User: My target is a PqqD family protein from Streptomyces, possibly just one domain of it: MTYRLADGVTVAETDGGTVILDLRTGAYRLLNESGAAVLRHLTEHGAQGDAPARAIAELSARHPEAADAIPGDVHLVVRALLEAKVVERS

My starting antibody Fv is: VH: EVQLVESGGGLVQPGGSLRLSCAASGFPLSLGGLHWVRQAPGKGLEWVASIFTFISFLSYADSVKGRFTISADTSKNTAYLQMNSLRAEDTAVYYCARLHHRDDDDDVDAWALHYWGQGTLVTVSS VL: DIQMTQSPSSLSASVGDRVTITCRASQSIDYGLAWYQQKPGKAPKLLIYSDSNLQSGVPSRFSGSRSGTDFTLTISSLQPEDFATYYCQQASFYGITFGQGTKVEIK

In silico complex, binder last:
Amino acid sequence: MTYRLADGVTVAETDGGTVILDLRTGAYRLLNESGAAVLRHLTEHGAQGDAPARAIAELSARHPEAADAIPGDVHLVVRALLEAKVVERS
Amino acid sequence: EVQLVESGGGLVQPGGSLRLSCAASGFPLSLGGLHWVRQAPGKGLEWVASIFTFISFLSYADSVKGRFTISADTSKNTAYLQMNSLRAEDTAVYYCARLHHRDDDDDVDAWALHYWGQGTLVTVSS
Amino acid sequence: DIQMTQSPSSLSASVGDRVTITCRASQSIDYGLAWYQQKPGKAPKLLIYSDSNLQSGVPSRFSGSRSGTDFTLTISSLQPEDFATYYCQQASFYGITFGQGTKVEIK
Repeated sequence: MTYRLADGVTVAETDGGTVILDLRTGAYRLLNESGAAVLRHLTEHGAQGDAPARAIAELSARHPEAADAIPGDVHLVVRALLEAKVVERS
Repeated sequence: EVQLVESGGGLVQPGGSLRLSCAASGFPLSLGGLHWVRQAPGKGLEWVASIFTFISFLSYADSVKGRFTISADTSKNTAYLQMNSLRAEDTAVYYCARLHHRDDDDDVDAWALHYWGQGTLVTVSS
Repeated sequence: DIQMTQSPSSLSASVGDRVTITCRASQSIDYGLAWYQQKPGKAPKLLIYSDSNLQSGVPSRFSGSRSGTDFTLTISSLQPEDFATYYCQQASFYGITFGQGTKVEIK
């Protein structure tokens, strides 16, 4: 499964973190470090497939005490990003 | 093991305020979503608010919009529900809950609440 | 936006009976439906997710099905421990909606 940033959505790096601007709605949203990691894997590595698995590996390394919960959380994040139309399947 | 523990309930007069806490363990609140669901005595379940911390997205039921604020402190792995302008109809047990963790990563299609706290009682009465 | 109309509001049945509870969505839902069991004084417990998948540890007498916007929870042979209230639930990124609940009483 491959992913890309949705048309009309832009991503900017700021001193306060990663920001998503949805030009279709004017919505401004700040990603935390975990959300930015998932988005990065979807948009930088999404064309090669398996981006959710790479995000899971990175986040599980950060939170070894929660490794059992991380795969489900990443997949729910991906679903939320799709539902919010921040990313699209490509 | 995922655990959710609510606290901060109590007796409060109409028009008053109260802040509920949901302490989470076994998963990083910074990644997932967390939800508040309430149940008035003898009544059904009513969704109140949701936060998805990874994208700073908040949503509220119409019945509480403008009066309640959901937030999270990811450094403490704790979510909060700030309740202002409380009314008698806000009397309920308040649960925090987390979405279902699926084992099959390609077919996540359910927004089911698998993990629930034990609840904290809020009573709004004169 | 989406309303879940659950019926009946209550029922009485004997041990061994087949019990059926239905939910109807006001429009097509994008994600699967969940079913919960709640016993007095306790938090809800997930029974079914994605319309028909049994949550781990749930007895096989519970099953879920979907026909269009109509969803059904079935208990094939009611047991004394199944005395509880049952709720259906849909959700999306934008919100969660529960049915009104069905109280199942053992005769």

What is the site like?

Reply: It combines a helical surface, including target Asp73 to Ala84, with a strand and loop running from Tyr28 to Asn32. Numbering is sequential along each chain, with antibody residues marked VH or VL. All structures and binding changes here are computed predictions, not observations.

User: Can I make VH glycine 32 to phenylalanine, phenylalanine 54 to serine and leucine 58 to threonine without losing binding?

Reply: No, predicted binding drops sharply. VH Phe54 originally rests against target Gly35, Val77 and Ala80, its backbone hydrogen-bonded to Asn32, while the other two positions contribute little contact. The variant has no reliable pose, but serine plausibly leaves that nonpolar patch unfilled. The starting design remains the running best.

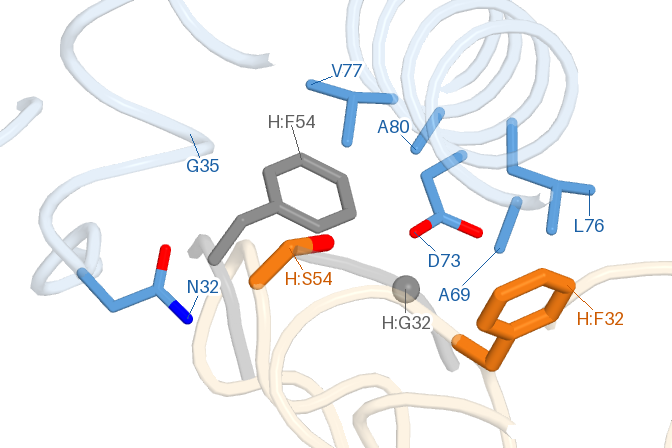
VH phenylalanine 54 to serine and glycine 32 to phenylalanine near target Asp73, Val77 and Ala80, with old side chains gray, new ones orange and the target blue. Dashes in these pictures mark polar contacts in a single prediction; the text follows the consensus of the predictions, so the two can differ.

User: Say whether VH glycine 32 to phenylalanine, phenylalanine 54 to serine and aspartate 107 to glutamate raise binding.

Reply: They don't; predicted binding is far lower. VH Asp107 only grazes target Arg79, and the new arrangement is uncertain. Suspicion falls on the mutations shared with the previous design, without separating them.

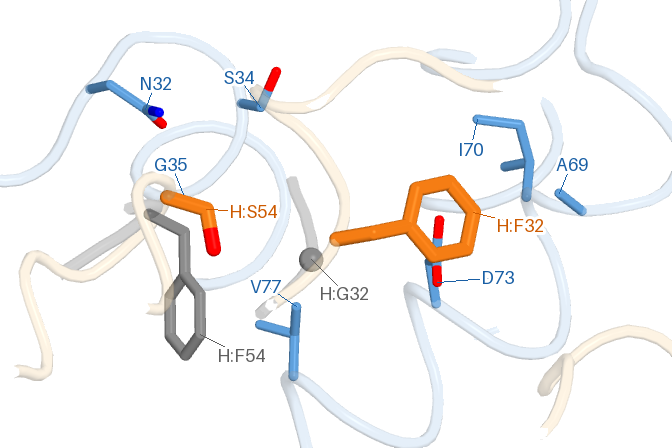
VH phenylalanine 54 to serine and glycine 32 to phenylalanine, overlaid on the earlier pose near target Asn32 and Val77.

User: Is binding lost with VH isoleucine 55 to serine and histidine 101 to lysine?

Reply: Yes, predicted binding declines steeply. VH Ile55 lies against target Ile20, Arg29 and Leu31, while VH His101 touches Ala69 and Gly72 and hydrogen-bonds to Asp68's backbone. No dependable pose emerges, and losing either fit could be responsible.

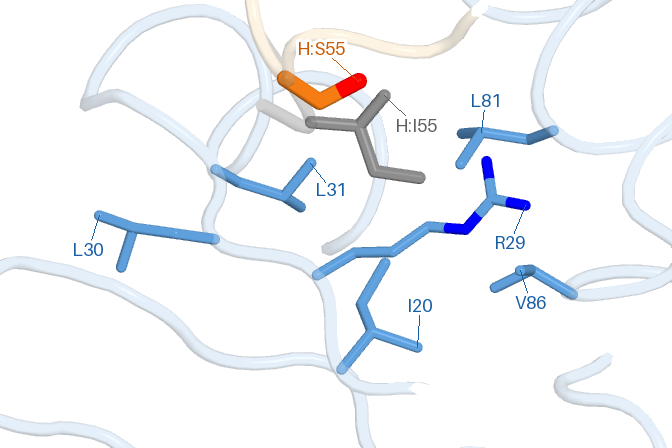
VH isoleucine 55 to serine beside target Ile20, Arg29 and Leu31.

User: Characterise VH glycine 32 to phenylalanine, serine 56 to aspartate and aspartate 103 to glutamate.

Reply: Predicted binding improves, making this the running best. Where glycine skims target Asp73, VH Phe32 contacts Asp73, Leu76 and Val77. VH Asp56 keeps serine's hydrogen bond to target Leu30's backbone and adds backbone bonding and close contact with Arg29 and Leu30. The longer VH Glu103 reaches target Pro71, though VH Leu31 leaves Ser34. No mutation earns sole credit, but the earlier losses now point more toward VH Ser54.

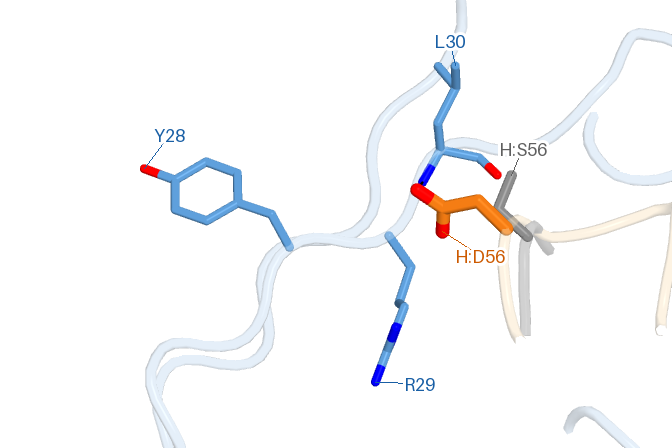
VH serine 56 to aspartate beside target Tyr28, Arg29 and Leu30.

User: Can I safely make VH aspartate 56 to asparagine and glutamate 103 to aspartate?

Reply: No, binding likely falls far below the running best, with no trustworthy pose. Asparagine removes a negative charge near target Arg29, and shortening VH 103 may forfeit the Pro71 contact. Neither fully explains the drop, since the starting design docks with uncharged VH Ser56 and with Asp103.

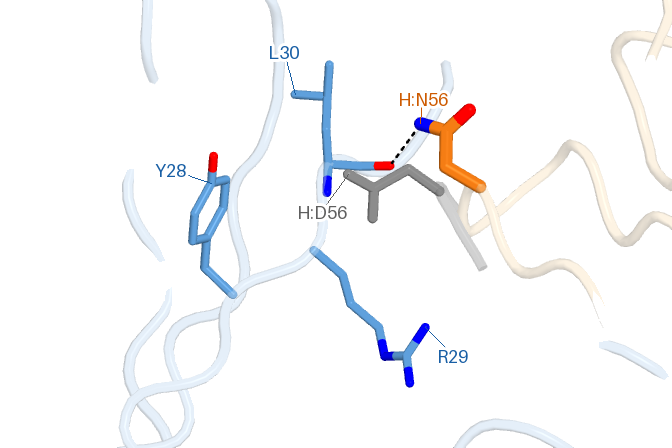
VH aspartate 56 to asparagine near target Arg29 and Leu30.

User: Do VH aspartate 56 to valine and VL tyrosine 94 to phenylalanine raise binding?

Reply: They don't; the model lowers it greatly and cannot settle on a pose. Valine's side chain cannot hydrogen-bond along the target strand at Leu30, which may matter. VL Tyr94 only brushes target Glu83 and Ala84, though losing its hydroxyl could contribute.

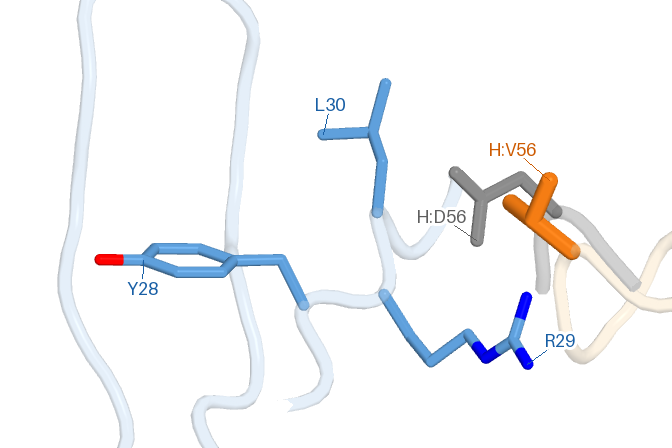
VH aspartate 56 to valine, overlaid on the earlier pose near target Arg29 and Leu30.

User: Is binding lost with VH phenylalanine 54 to leucine and VL tyrosine 94 to glutamate?

Reply: Yes, the predicted decline is large, and the pose unresolved. Leucine may not fill the ring's place among target Gly35, Val77, Ala80 and Leu81. VL Glu94 could also repel target Glu83.

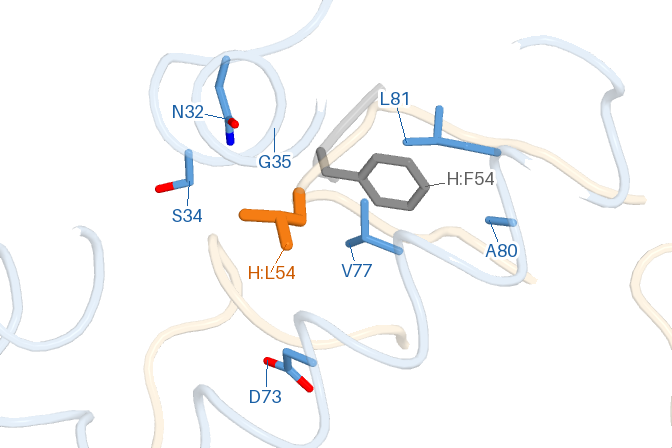
VH phenylalanine 54 to leucine among target Gly35, Val77, Ala80 and Leu81.

User: Characterise VH proline 28 to tyrosine and isoleucine 55 to phenylalanine, with VL serine 92 to aspartate.

Reply: Predicted binding is badly impaired, despite new contacts. VH Tyr28 trades target Ala66 for a hydrogen bond to His63, and VH Phe55 additionally reaches Leu81 and Ala84. However, VL Asp92 loses serine's hydrogen bond to target Glu83. VH Phe32 also leaves Val77, VH Phe54 leaves Gly35, and VH Asp56 loses its backbone bond to Arg29, suggesting the added bulk unseats its neighbours.

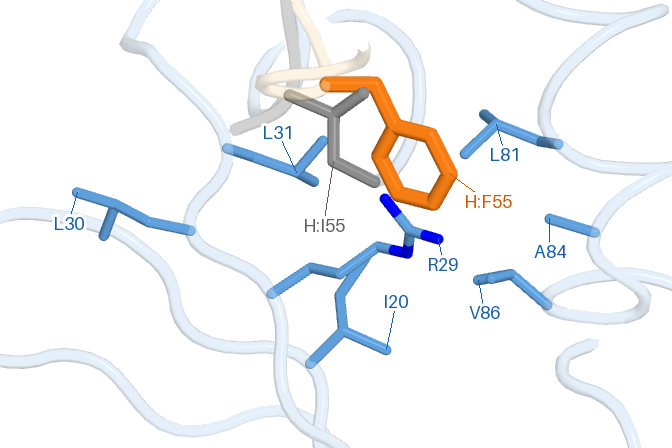
VH isoleucine 55 to phenylalanine near target Leu31, Leu81 and Ala84.

User: Can I make VH serine 30 to proline and VL tyrosine 31 to tryptophan and keep binding?

Reply: No, expect a large drop, with no convincing pose. VH Ser30's backbone hydrogen-bonds to target Asn32, and proline restricts the backbone and removes its amide hydrogen. Tryptophan may also fit poorly where VL Tyr31 meets target Arg79 and Glu83.

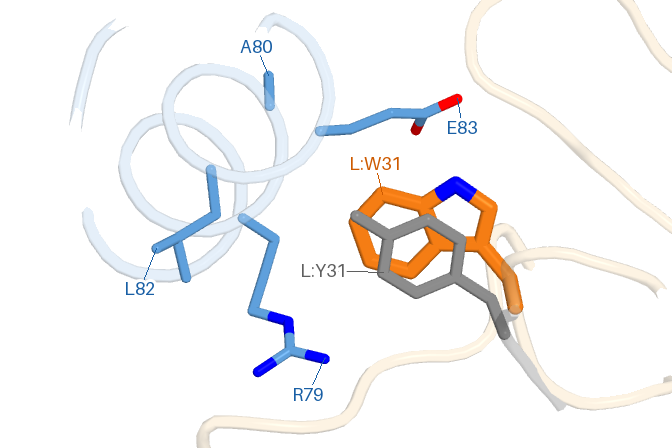
VL tyrosine 31 to tryptophan, overlaid on the earlier pose near target Arg79 and Glu83.

User: Say whether VH threonine 53 to glutamine, glutamate 103 to serine and aspartate 106 to threonine raise binding.

Reply: They don't; computed binding falls heavily. VH Thr53's backbone bonds to target Asn32, VH Glu103 touches Pro71, and VH Asp106 grazes His75. Serine may be too short for Pro71, but with the pose uncertain, the cause stays open.

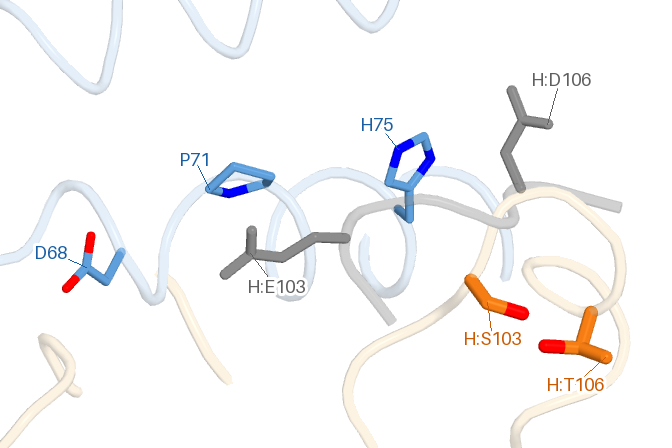
VH glutamate 103 to serine and aspartate 106 to threonine, overlaid on the earlier pose near target Pro71 and His75.

User: Is binding lost with VH serine 30 to valine and phenylalanine 57 to leucine, plus VL tyrosine 31 to arginine?

Reply: Yes, predicted binding declines, though less drastically. VH Val30 preserves the backbone bond to target Asn32, but VH Leu57 hardly reaches Arg29. VL Arg31 loses target Arg79 and only skims Glu83, which also loses its bond to VL Ser92. The rings probably cover these long charged side chains better.

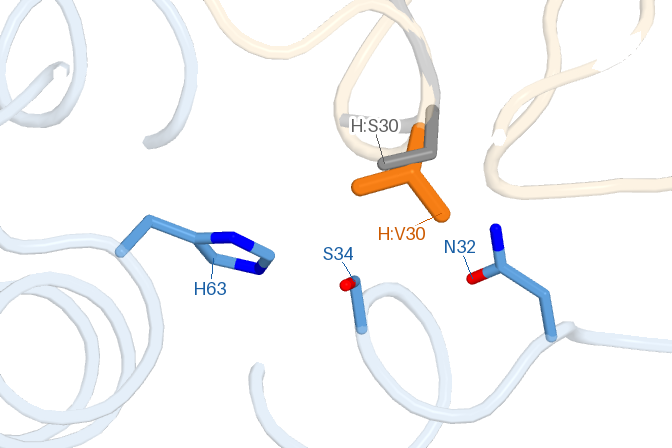
VH serine 30 to valine near target Asn32, Ser34 and His63.

User: Characterise VL phenylalanine 93 to tyrosine and tyrosine 94 to histidine.

Reply: Predicted binding is severely impaired, without a firm pose. VL Phe93 sits against target Ala80, Glu83 and Ala84, its backbone bonded to Glu83. An added hydroxyl may not fit there, though replacing the lightly engaged VL Tyr94 could also matter.

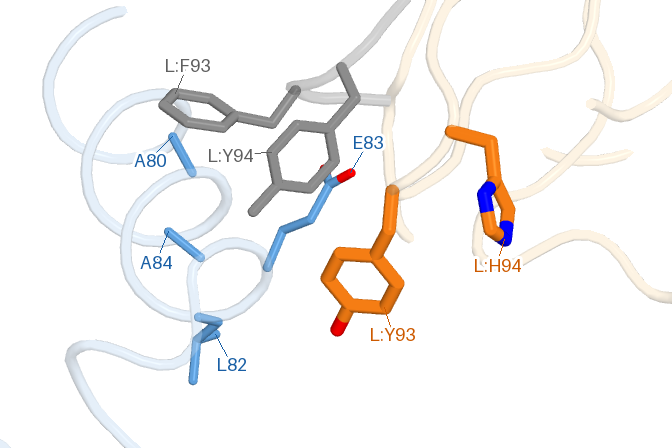
VL phenylalanine 93 to tyrosine and tyrosine 94 to histidine, overlaid on the earlier pose near target Ala80, Glu83 and Ala84.

User: Can I make VH aspartate 105 to leucine and alanine 110 to glycine without losing binding?

Reply: Yes, binding should improve, and this becomes the running best. Direct contacts don't explain it: VH 105 has no stable contact either way, and VH 110 merely shifts from grazing target Leu76 to grazing Arg79. Elsewhere, VH Leu31 gains target Ala69, and VL Tyr94 bonds to Glu83's backbone while VL Ser92 loses its Glu83 bond. The VH loop may settle differently with less charge and more flexibility.

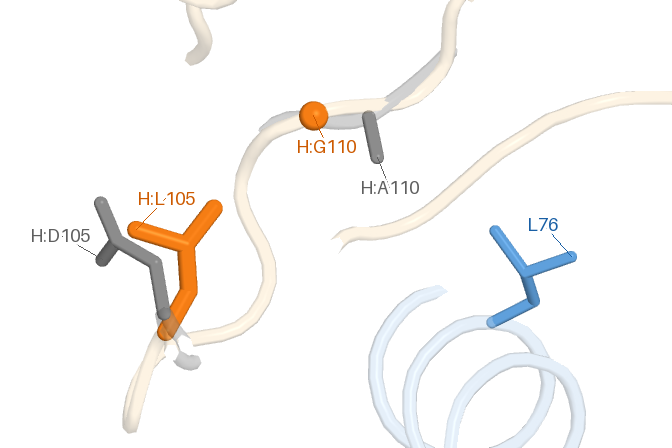
VH alanine 110 to glycine and aspartate 105 to leucine, with target Leu76.

User: Do VH phenylalanine 54 to leucine and VL phenylalanine 93 to tryptophan raise binding?

Reply: They don't; predicted binding is far below the new running best, with no clear pose. Both original rings touch target Ala80, so leucine may underfill one side while tryptophan crowds the other.

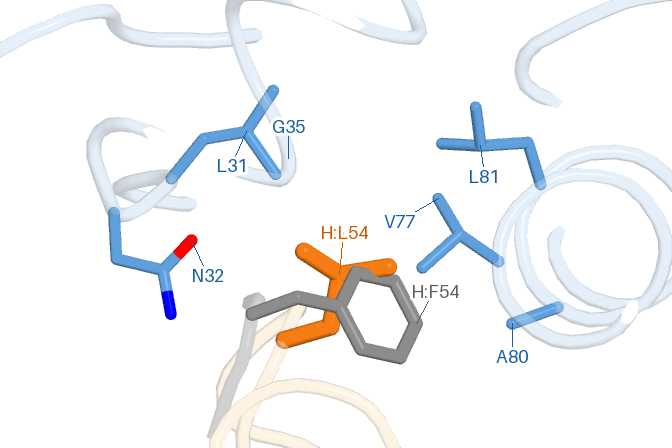
VH phenylalanine 54 to leucine near target Gly35, Val77 and Ala80.

User: Is binding lost with VH phenylalanine 54 to aspartate and leucine 99 to isoleucine, plus VL tyrosine 31 to glycine?

Reply: Yes, the model predicts a steep decline and no secure pose. Aspartate would bury charge near target Val77, isoleucine reshapes the contact with Leu76, and glycine removes the ring against Arg79 and Glu83. Any could contribute.

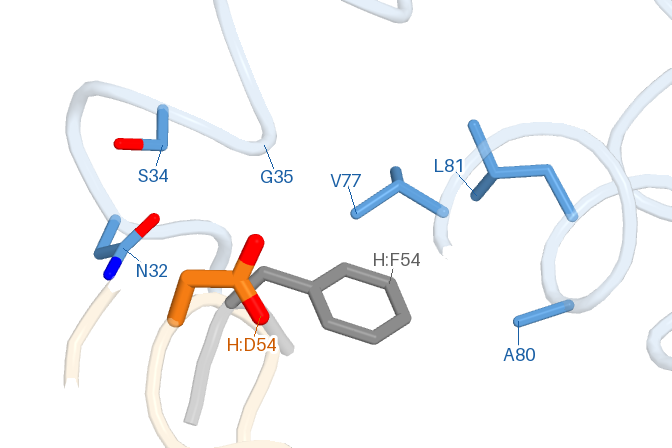
VH phenylalanine 54 to aspartate, overlaid on the earlier pose near target Val77 and Ala80.

User: Characterise VL phenylalanine 93 to tyrosine and tyrosine 94 to glutamine.

Reply: Predicted binding is greatly impaired, and the pose doubtful. VL Tyr93 may again suit the target's alanines poorly, and glutamine may not reproduce VL Tyr94's bond to target Glu83's backbone.

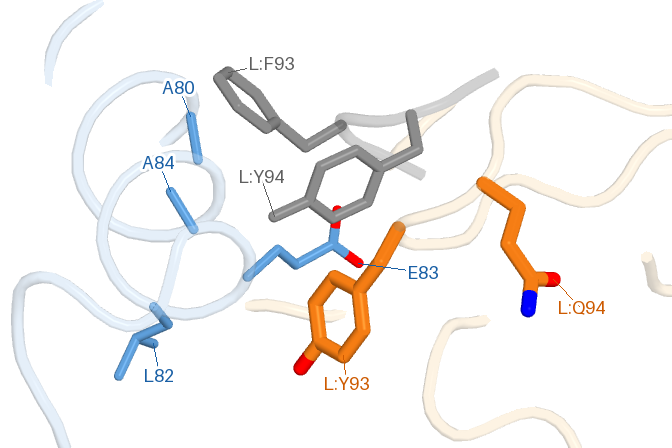
VL phenylalanine 93 to tyrosine and tyrosine 94 to glutamine, overlaid on the earlier pose near target Glu83 and Ala84.

User: Which design is best overall?

Reply: The one carrying VH Phe32, Asp56, Glu103, Leu105 and Gly110, with a confidently modelled interface and far better predicted binding than the start: VH: EVQLVESGGGLVQPGGSLRLSCAASGFPLSLFGLHWVRQAPGKGLEWVASIFTFIDFLSYADSVKGRFTISADTSKNTAYLQMNSLRAEDTAVYYCARLHHREDLDDVDGWALHYWGQGTLVTVSS VL: DIQMTQSPSSLSASVGDRVTITCRASQSIDYGLAWYQQKPGKAPKLLIYSDSNLQSGVPSRFSGSRSGTDFTLTISSLQPEDFATYYCQQASFYGITFGQGTKVEIK

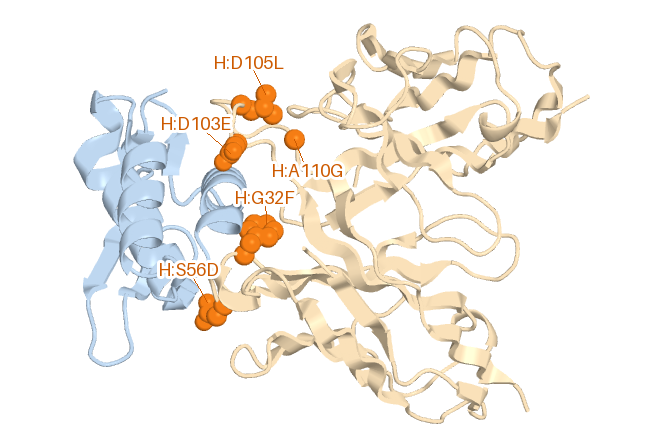
The final complex, with the target pale blue, the antibody pale orange and changed side chains as orange spheres.

User: What does this target want from a binder?

Reply: The predictions favor nonpolar cover over the target helix: phenylalanines at VH 32, VH 54 and VL 93, supported by VH Leu99 and Trp111, spanning target Leu76, Val77, Ala80 and Ala84. VH Arg98 keeps a salt bridge to target Asp73, VH Glu103 reaches Pro71, and VL Tyr31 and Tyr94 engage Glu83.

Along the target's strand and loop, they favor backbone bonds from VH 30, 53 and 54 to Asn32, aspartate at VH 56 against Arg29 and Leu30, and VH Ile55 and Phe57 beside Arg29. VH Leu105 and Gly110 are favored together, probably indirectly.

They disfavor smaller or polar residues at VH 54, resizing VH Ile55, enlarging VL Phe93 and replacing VL Tyr31 or Tyr94. Because mutations always come in combinations, each single-position preference remains an inference.